# Fitting a helical minibinder to a MaoC-like protein

A surface that mixes charged side chains, small nonpolar groups and exposed backbone poses a chemical problem: a binder must cover the nonpolar parts while compensating polar groups for the water they lose. The target here, a bacterial MaoC-like domain-containing protein, presents such a surface across its strands and loops.

Target sequence: MNGQDAFRALPVGRCVTVRKTVGESDVYLFAGITGDLSPNHVDEEYMKTTTYGRRIAHGALLVGLMSHASTKVITDLPGTIVSYGYDRVRFPAACFIGDTVTVTYEITGRDEAAMKTFARVTCTTQRGDVVAAATHILKVVE

Starting minibinder, 85 residues: GDLPGGKVSEIDVLYANSLLKRLRETVRDIRSNPDPRRDAEVVREARHMLEEGRQFVRDGDLPALTPAEQREHAALVAEIEEFLA

Backbone model:
Amino acid sequence: MNGQDAFRALPVGRCVTVRKTVGESDVYLFAGITGDLSPNHVDEEYMKTTTYGRRIAHGALLVGLMSHASTKVITDLPGTIVSYGYDRVRFPAACFIGDTVTVTYEITGRDEAAMKTFARVTCTTQRGDVVAAATHILKVVE
Amino acid sequence: GDLPGGKVSEIDVLYANSLLKRLRETVRDIRSNPDPRRDAEVVREARHMLEEGRQFVRDGDLPALTPAEQREHAALVAEIEEFLA
């Protein structure tokens, strides 16, 4: 019952946005939590020698911002709704420290038999670059 | 590499369009600079985008673009190659 009400509240076209400037502290905390200390994220002098020119955020950190948007899309809905997974995750352009990321989360499909929704999720910077894109899957569990 | 089943997803299209936009910007920056070969930032971006443009082809991603866009992609990559030659 609560799950059916929640699922009905997730129609195709339901859309939310979240916005965050990715700071140096965000990248270093993420590196510390995950252990992903690749020079790409933490060594500015190294990155000056690459064609990127400066440190870049982890692609996985951007997926974390997508997770925030998925929470917003289900805020105040009844029942139990979980992230079932992400499909086709891509990082088309680098996200630099200091970029402001807007996450756009839009439901584009539904599977009523499975009680799943499919959303197009993009992370776009103030430069107009898409720095991450994926399909996100929610599952309504009772 | 090939996509399973050969189907072009919405995410593949977004990726392809993002790359094409960045190639256009790189060529615009080369063309608008009075001495682009002496501008370290222009040269760095050109090298980056040449590799991105070539990798896109090697990965088999061209079908995510229209035929007109595929021709544009090839032309932009060729212009960057000539600039760096």
């Amino acid at each position: 019952m609560n799950g059916q009400d929640a699922f009905r509240a997730l129609p195709v076209g339901r859309c939310v946005t979240v916005r965050k400037t990715v700071g140096e502290s965000d990248v270093y905390l993420f590196a510390g939590i995950t252990g992903d200390l690749s020079p790409n994220h933490v060594d500015e002098e190294y990155m000056k020698t690459t064609t990127y020119g400066r440190r870049i955020a982890h692609g996985a950190l951007l997926v974390g911002l997508m997770s925030h948007a998925s929470t917003k899309v289900i805020t105040d809905l009844p029942g139990t709704i979980v992230s079932y997974g992400y499909d086709r995750v891509r990082f088309p352009a680098a996200c630099f420290i200091g970029d402001t990321v807007t996450v756009t989360y839009e439901i584009t499909g539904r599977d009523e038999a499975a009680m799943k929704t499919f959303a197009r999720v993009t992370c776009t910077t103030q430069r107009g670059d898409v720095v991450a894109a994926a399909t996100h899957i929610l599952k309504v569990v009772e | 590499g090939d996509l399973p089943g050969g189907k072009v997803s919405e995410i593949d299209v977004l990726y392809a369009n993002s790359l094409l936009k960045r190639l256009r910007e790189t060529v615009r920056d080369i063309r608008s600079n009075p001495d682009p070969r002496r501008d370290a930032e222009v040269v760095r971006e050109a090298r980056h985008m040449l590799e991105e443009g070539r990798q896109f082809v090697r990965d088999g991603d061209l079908p995510a673009l229209t035929p007109a866009e595929q021709r544009e992609h090839a032309a932009l990559v060729a212009e960057i190659e000539e600039f760096l030659a």

All structures and binding effects are computed rather than measured, and may be mistaken. Each round alters the best binder so far, called the reference, and is compared with it.

Round 1. Changing Glu25 to Arg is predicted to strengthen engagement with the target. The glutamate, on helix 1, lies near the target's Asp129, another negative charge. Arginine forms a salt bridge there instead, which probably outweighs both its proximity to the target's Arg127 and the loss of binder Lys21's bridge to the same aspartate. This variant becomes the reference.

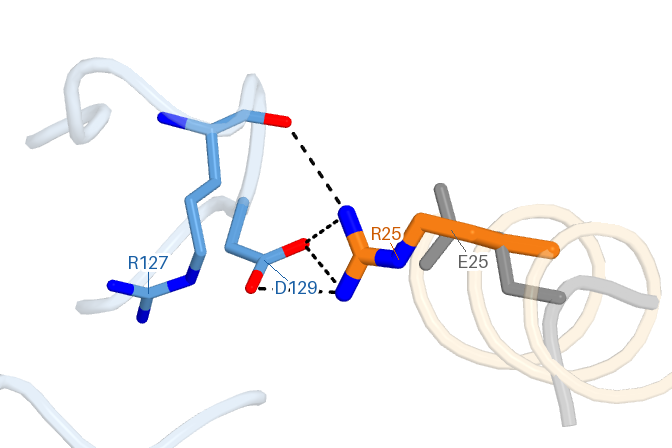
Glu25 to Arg, with the old side chain gray, the new one orange, and target Arg127 and Asp129 blue. Only one of the repeated predictions is pictured each time, with dashes for its possible hydrogen bonds; only those that persist from model to model count as bonds in the text.

Round 2. With Ser18 changed to Thr, modelled binding appears diminished. Serine, on helix 1, only grazes target Pro92 and Val130, whereas threonine rests against both. Its extra methyl group may crowd the site, or its branching may suit the helix less well. Serine stays.

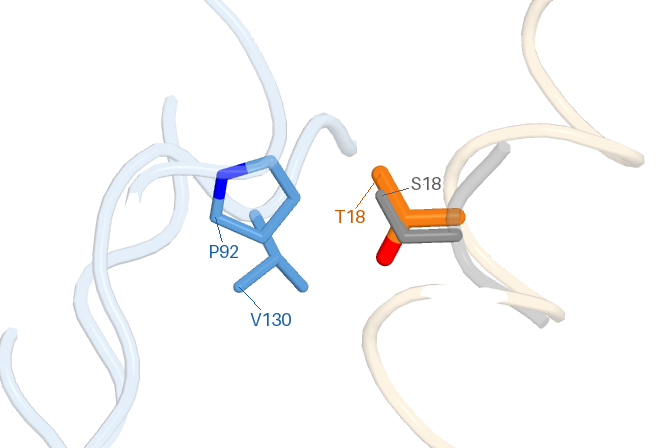
Ser18 to Thr, beside target Pro92 and Val130.

Round 3. The Glu51 to Leu variant has about the same predicted affinity as the reference. This helix 2 position goes from no lasting contact to a light touch on target Thr51, apparently too little to reward a nonpolar side chain. The change is not kept.

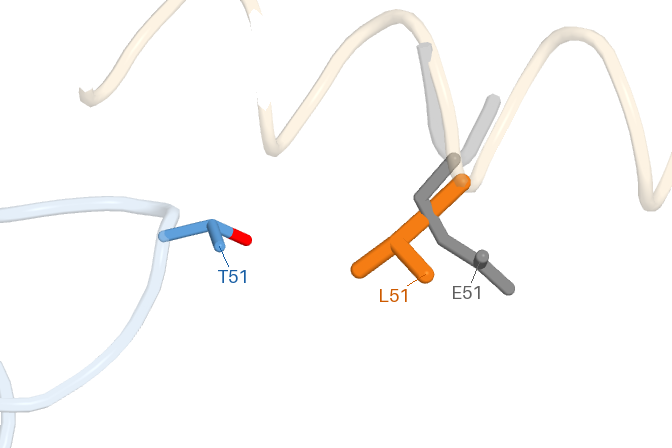
Binder Glu51 to Leu, with target Thr51.

Round 4. Under Ser18 to Thr and Glu82 to Ala together, predicted affinity falls. Threonine now settles against target Pro92, while position 82, on helix 3, has no stable contact in either form. Given round 2, threonine is the likelier cause. Neither change is kept.

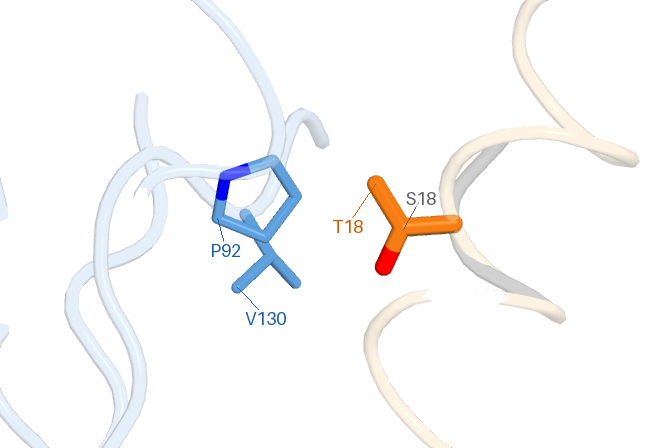
Ser18 to Thr, with target Pro92 and Val130.

Round 5. The Glu10 to Asp variant's engagement is expected to remain steady. Glutamate, on helix 1, both lies against target Arg120 and pairs with its charge. The shorter aspartate retains only the salt bridge, suggesting that the extra packing matters little. The reference keeps glutamate.

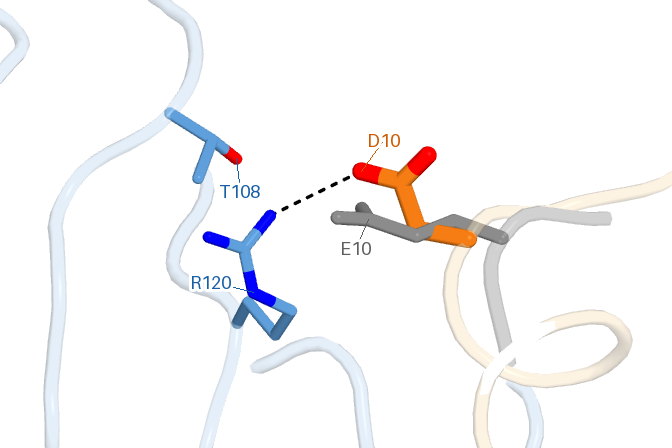
Glu10 to Asp, with target Thr108 and Arg120.

Round 6. With Asp2 changed to Leu, computed binding appears enhanced. Aspartate, in the binder's opening loop, has no regular partner. Leucine brushes target Arg88, and binder Gly1 gains a backbone hydrogen bond to that residue, so the benefit may come from how the loop settles. This variant becomes the reference.

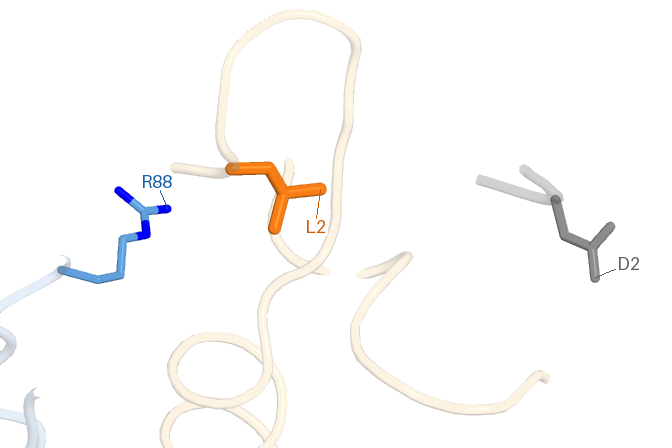
Asp2 to Leu near target Arg88, with the old binder superimposed on the new pose.

Round 7. Arg44 to His brings a large loss of predicted affinity. From helix 2, arginine lies against target Thr51 and Tyr52 and hydrogen-bonds to the backbone of both. Histidine holds only the threonine. Shorter and mostly uncharged, it probably cannot span this loop as arginine does. Arginine stays.

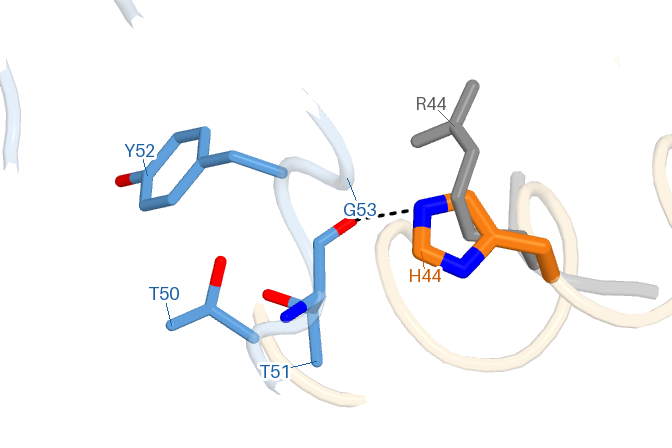
Arg44 to His, with target Thr50, Thr51, Tyr52 and Gly53.

Round 8. Under Asp12 to Asn and Arg44 to Pro, computed affinity drops sharply. In the reference, Asp12 on helix 1 forms salt bridges with target Arg88 and Arg90, while Arg44 holds the target's loop backbone. The variant cannot be placed reliably, so its contacts are unknown. Asparagine removes a charge, and proline lacks hydrogen-bond donors and tends to disrupt helices; either could contribute. Both are discarded.

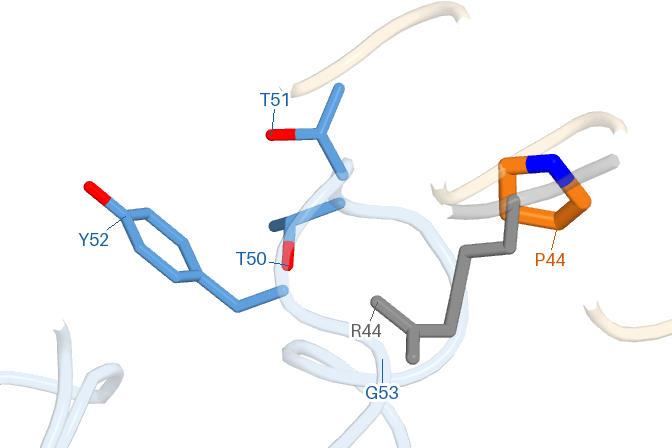
Arg44 to Pro, with target Thr50 through Gly53.

Round 9. With Asp12 to Gln and Arg44 to Met, engagement is predicted to fade greatly. The same salt bridges and hydrogen bonds are at stake, and again no dependable bound arrangement emerges. Both replacements suit helices, which points toward lost polar interactions without separating the two positions. The reference stands.

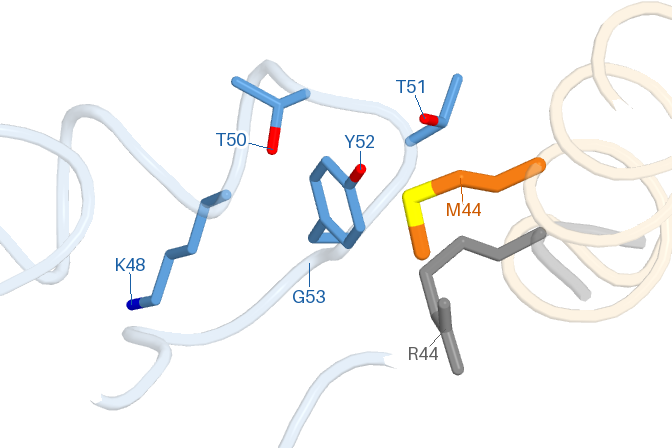
Arg44 to Met, with target Lys48 and Thr50 through Gly53.

Round 10. In the presence of Glu51 to His, modelled binding appears essentially unaffected. Glutamate skims target Thr51 in the current reference, and histidine makes no lasting contact. Binder Asp12 and Tyr15 also lose contact with target Arg90, at no evident cost. As in round 3, the position seems peripheral, and glutamate stays.

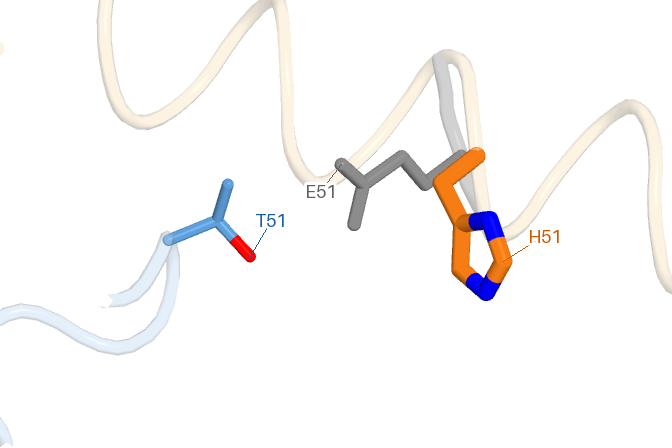
Binder Glu51 to His, with target Thr51.

Round 11. Leu14 to Ile with Asp61 to Glu gives a gain in predicted affinity. On helix 1, isoleucine preserves leucine's contact with target Arg120 and adds target Val130. In a binder loop, the longer glutamate forms a salt bridge with target Arg90, which aspartate scarcely reaches. Either change could explain the gain, and both enter the reference.

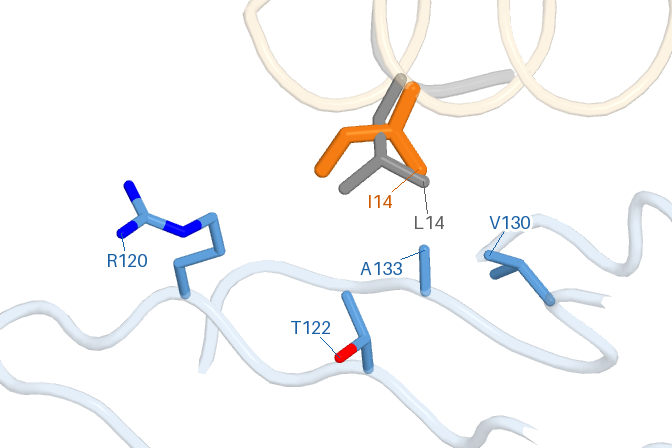
Leu14 to Ile, with target Arg120, Thr122, Val130 and Ala133.

Round 12. Under Leu3 to Tyr and His48 to Phe, predicted affinity falls steeply. In the opening loop, leucine's packing against target Arg88 gives way to a glancing contact with target Asp87. On helix 2, phenylalanine still meets target Thr51 and Tyr52 but cannot make histidine's hydrogen bond to the threonine. Among other shifts, binder Arg44 loses its bond to the target's Tyr52 backbone. Either site may be responsible, and neither change is kept.

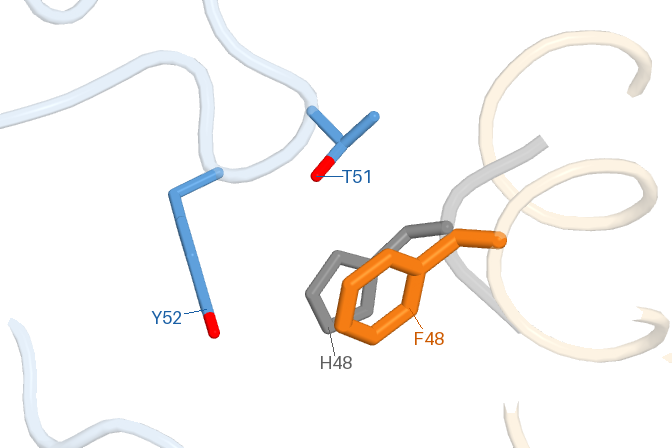
His48 to Phe, with target Thr51 and Tyr52.

Round 13. With Arg22 to Asn and Arg25 to Lys, engagement is expected to weaken. Arg22, on helix 1, hydrogen-bonds to the backbone of target Pro92 and lies against target Ala93 and Asp129; asparagine merely grazes the latter two. Lysine loses Arg25's salt bridge to target Asp129 and its bond to the backbone of target Arg127. Binder Tyr15 gains contact with target Phe91, but the lost reach and hydrogen bonding probably matter more. Both arginines stay.

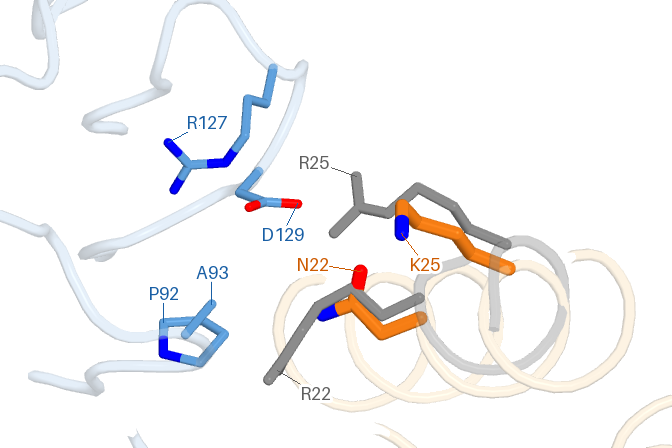
Arg22 to Asn and Arg25 to Lys, with target Pro92, Ala93, Arg127 and Asp129.

Round 14. In the presence of Lys21 to Ser and His48 to Trp, computed binding appears greatly diminished. Serine, on helix 1, loses lysine's hydrogen bond to the backbone of target Gly128. Tryptophan preserves histidine's packing but not its bond to target Thr51, and binder Arg44 again loses its bond to target Tyr52. The parallel with round 12 implicates position 48, although neither round isolates it. The reference stands.

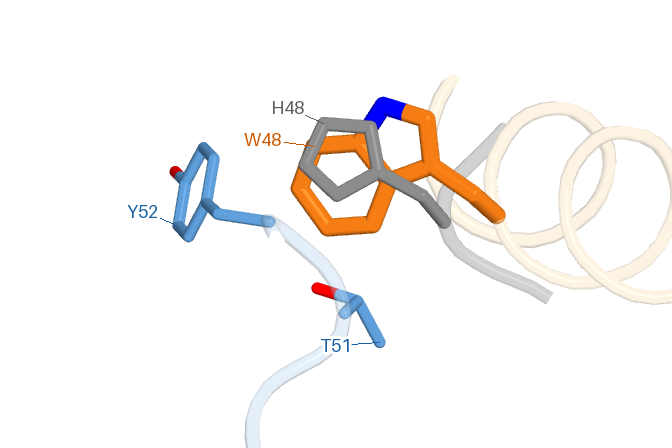
His48 to Trp, with target Thr51 and Tyr52.

Round 15. Tyr15 to Ile gives a loss of predicted affinity. Both side chains reach from helix 1 to target Arg90 and Pro92. With isoleucine, however, that arginine loses its packing with binder Ile11 and its salt bridges with binder Asp12 and Glu61. The aromatic ring may help position it for these partners. Tyrosine stays.

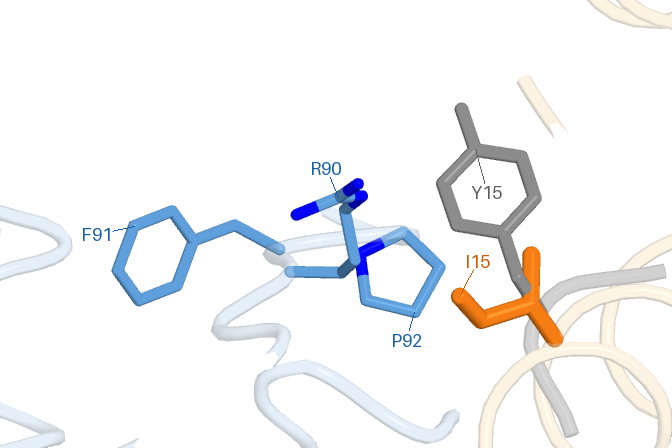
Tyr15 to Ile, with target Arg90, Phe91 and Pro92.

Round 16. Under Gly6 to Asp and Lys21 to Ser, modelled affinity moves downward. Loop position 6 has no persistent contact either way, and serine again gives up the bond to target Gly128. Binder Gly1 and Leu3 also release target Arg88, perhaps because replacing a flexible glycine reshapes the loop. The effects cannot be separated, and neither change is kept.

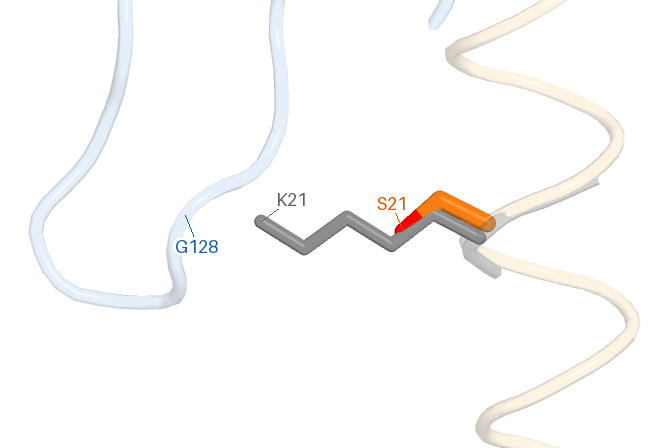
Lys21 to Ser, with target Gly128.

The best design overall is the reference from round 11, carrying Asp2 to Leu, Leu14 to Ile, Glu25 to Arg and Asp61 to Glu. Its predicted binding is far better than that of the start, and its interface is modelled with confidence.

Final sequence: GLLPGGKVSEIDVIYANSLLKRLRRTVRDIRSNPDPRRDAEVVREARHMLEEGRQFVRDGELPALTPAEQREHAALVAEIEEFLA

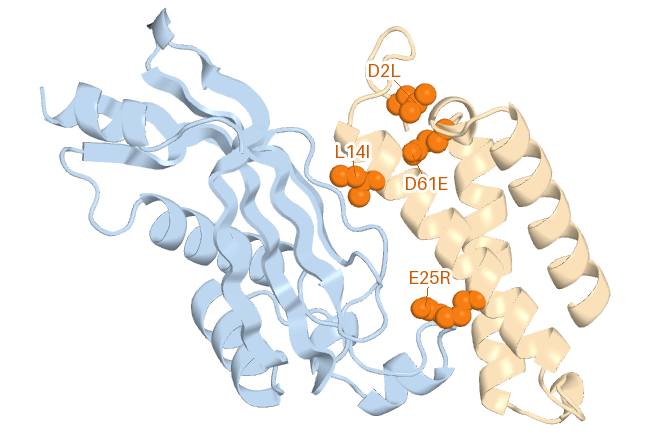
The final complex, with the target pale blue, the binder pale orange, and side chains that differ from the start as orange spheres.

The predictions favor a binder with acidic residues at positions 10, 12 and 61 facing the target's arginines, and Arg25 facing target Asp129. Binder Ile11, Ile14 and aromatic Tyr15 supply packing, while Leu2 appears to help the opening loop lie against target Arg88. Long hydrogen-bond donors on the binder, Lys21, Arg22 and especially Arg44, reach the target's backbone, and binder His48 offers target Thr51 a polar ring. The predictions argue against threonine at binder position 18, isoleucine at 15 and replacing Arg44. Less certainly, because the changes come in pairs, they disfavor neutralizing Asp12, shortening residues 21, 22 or 25, and placing a larger, less polar ring at 48.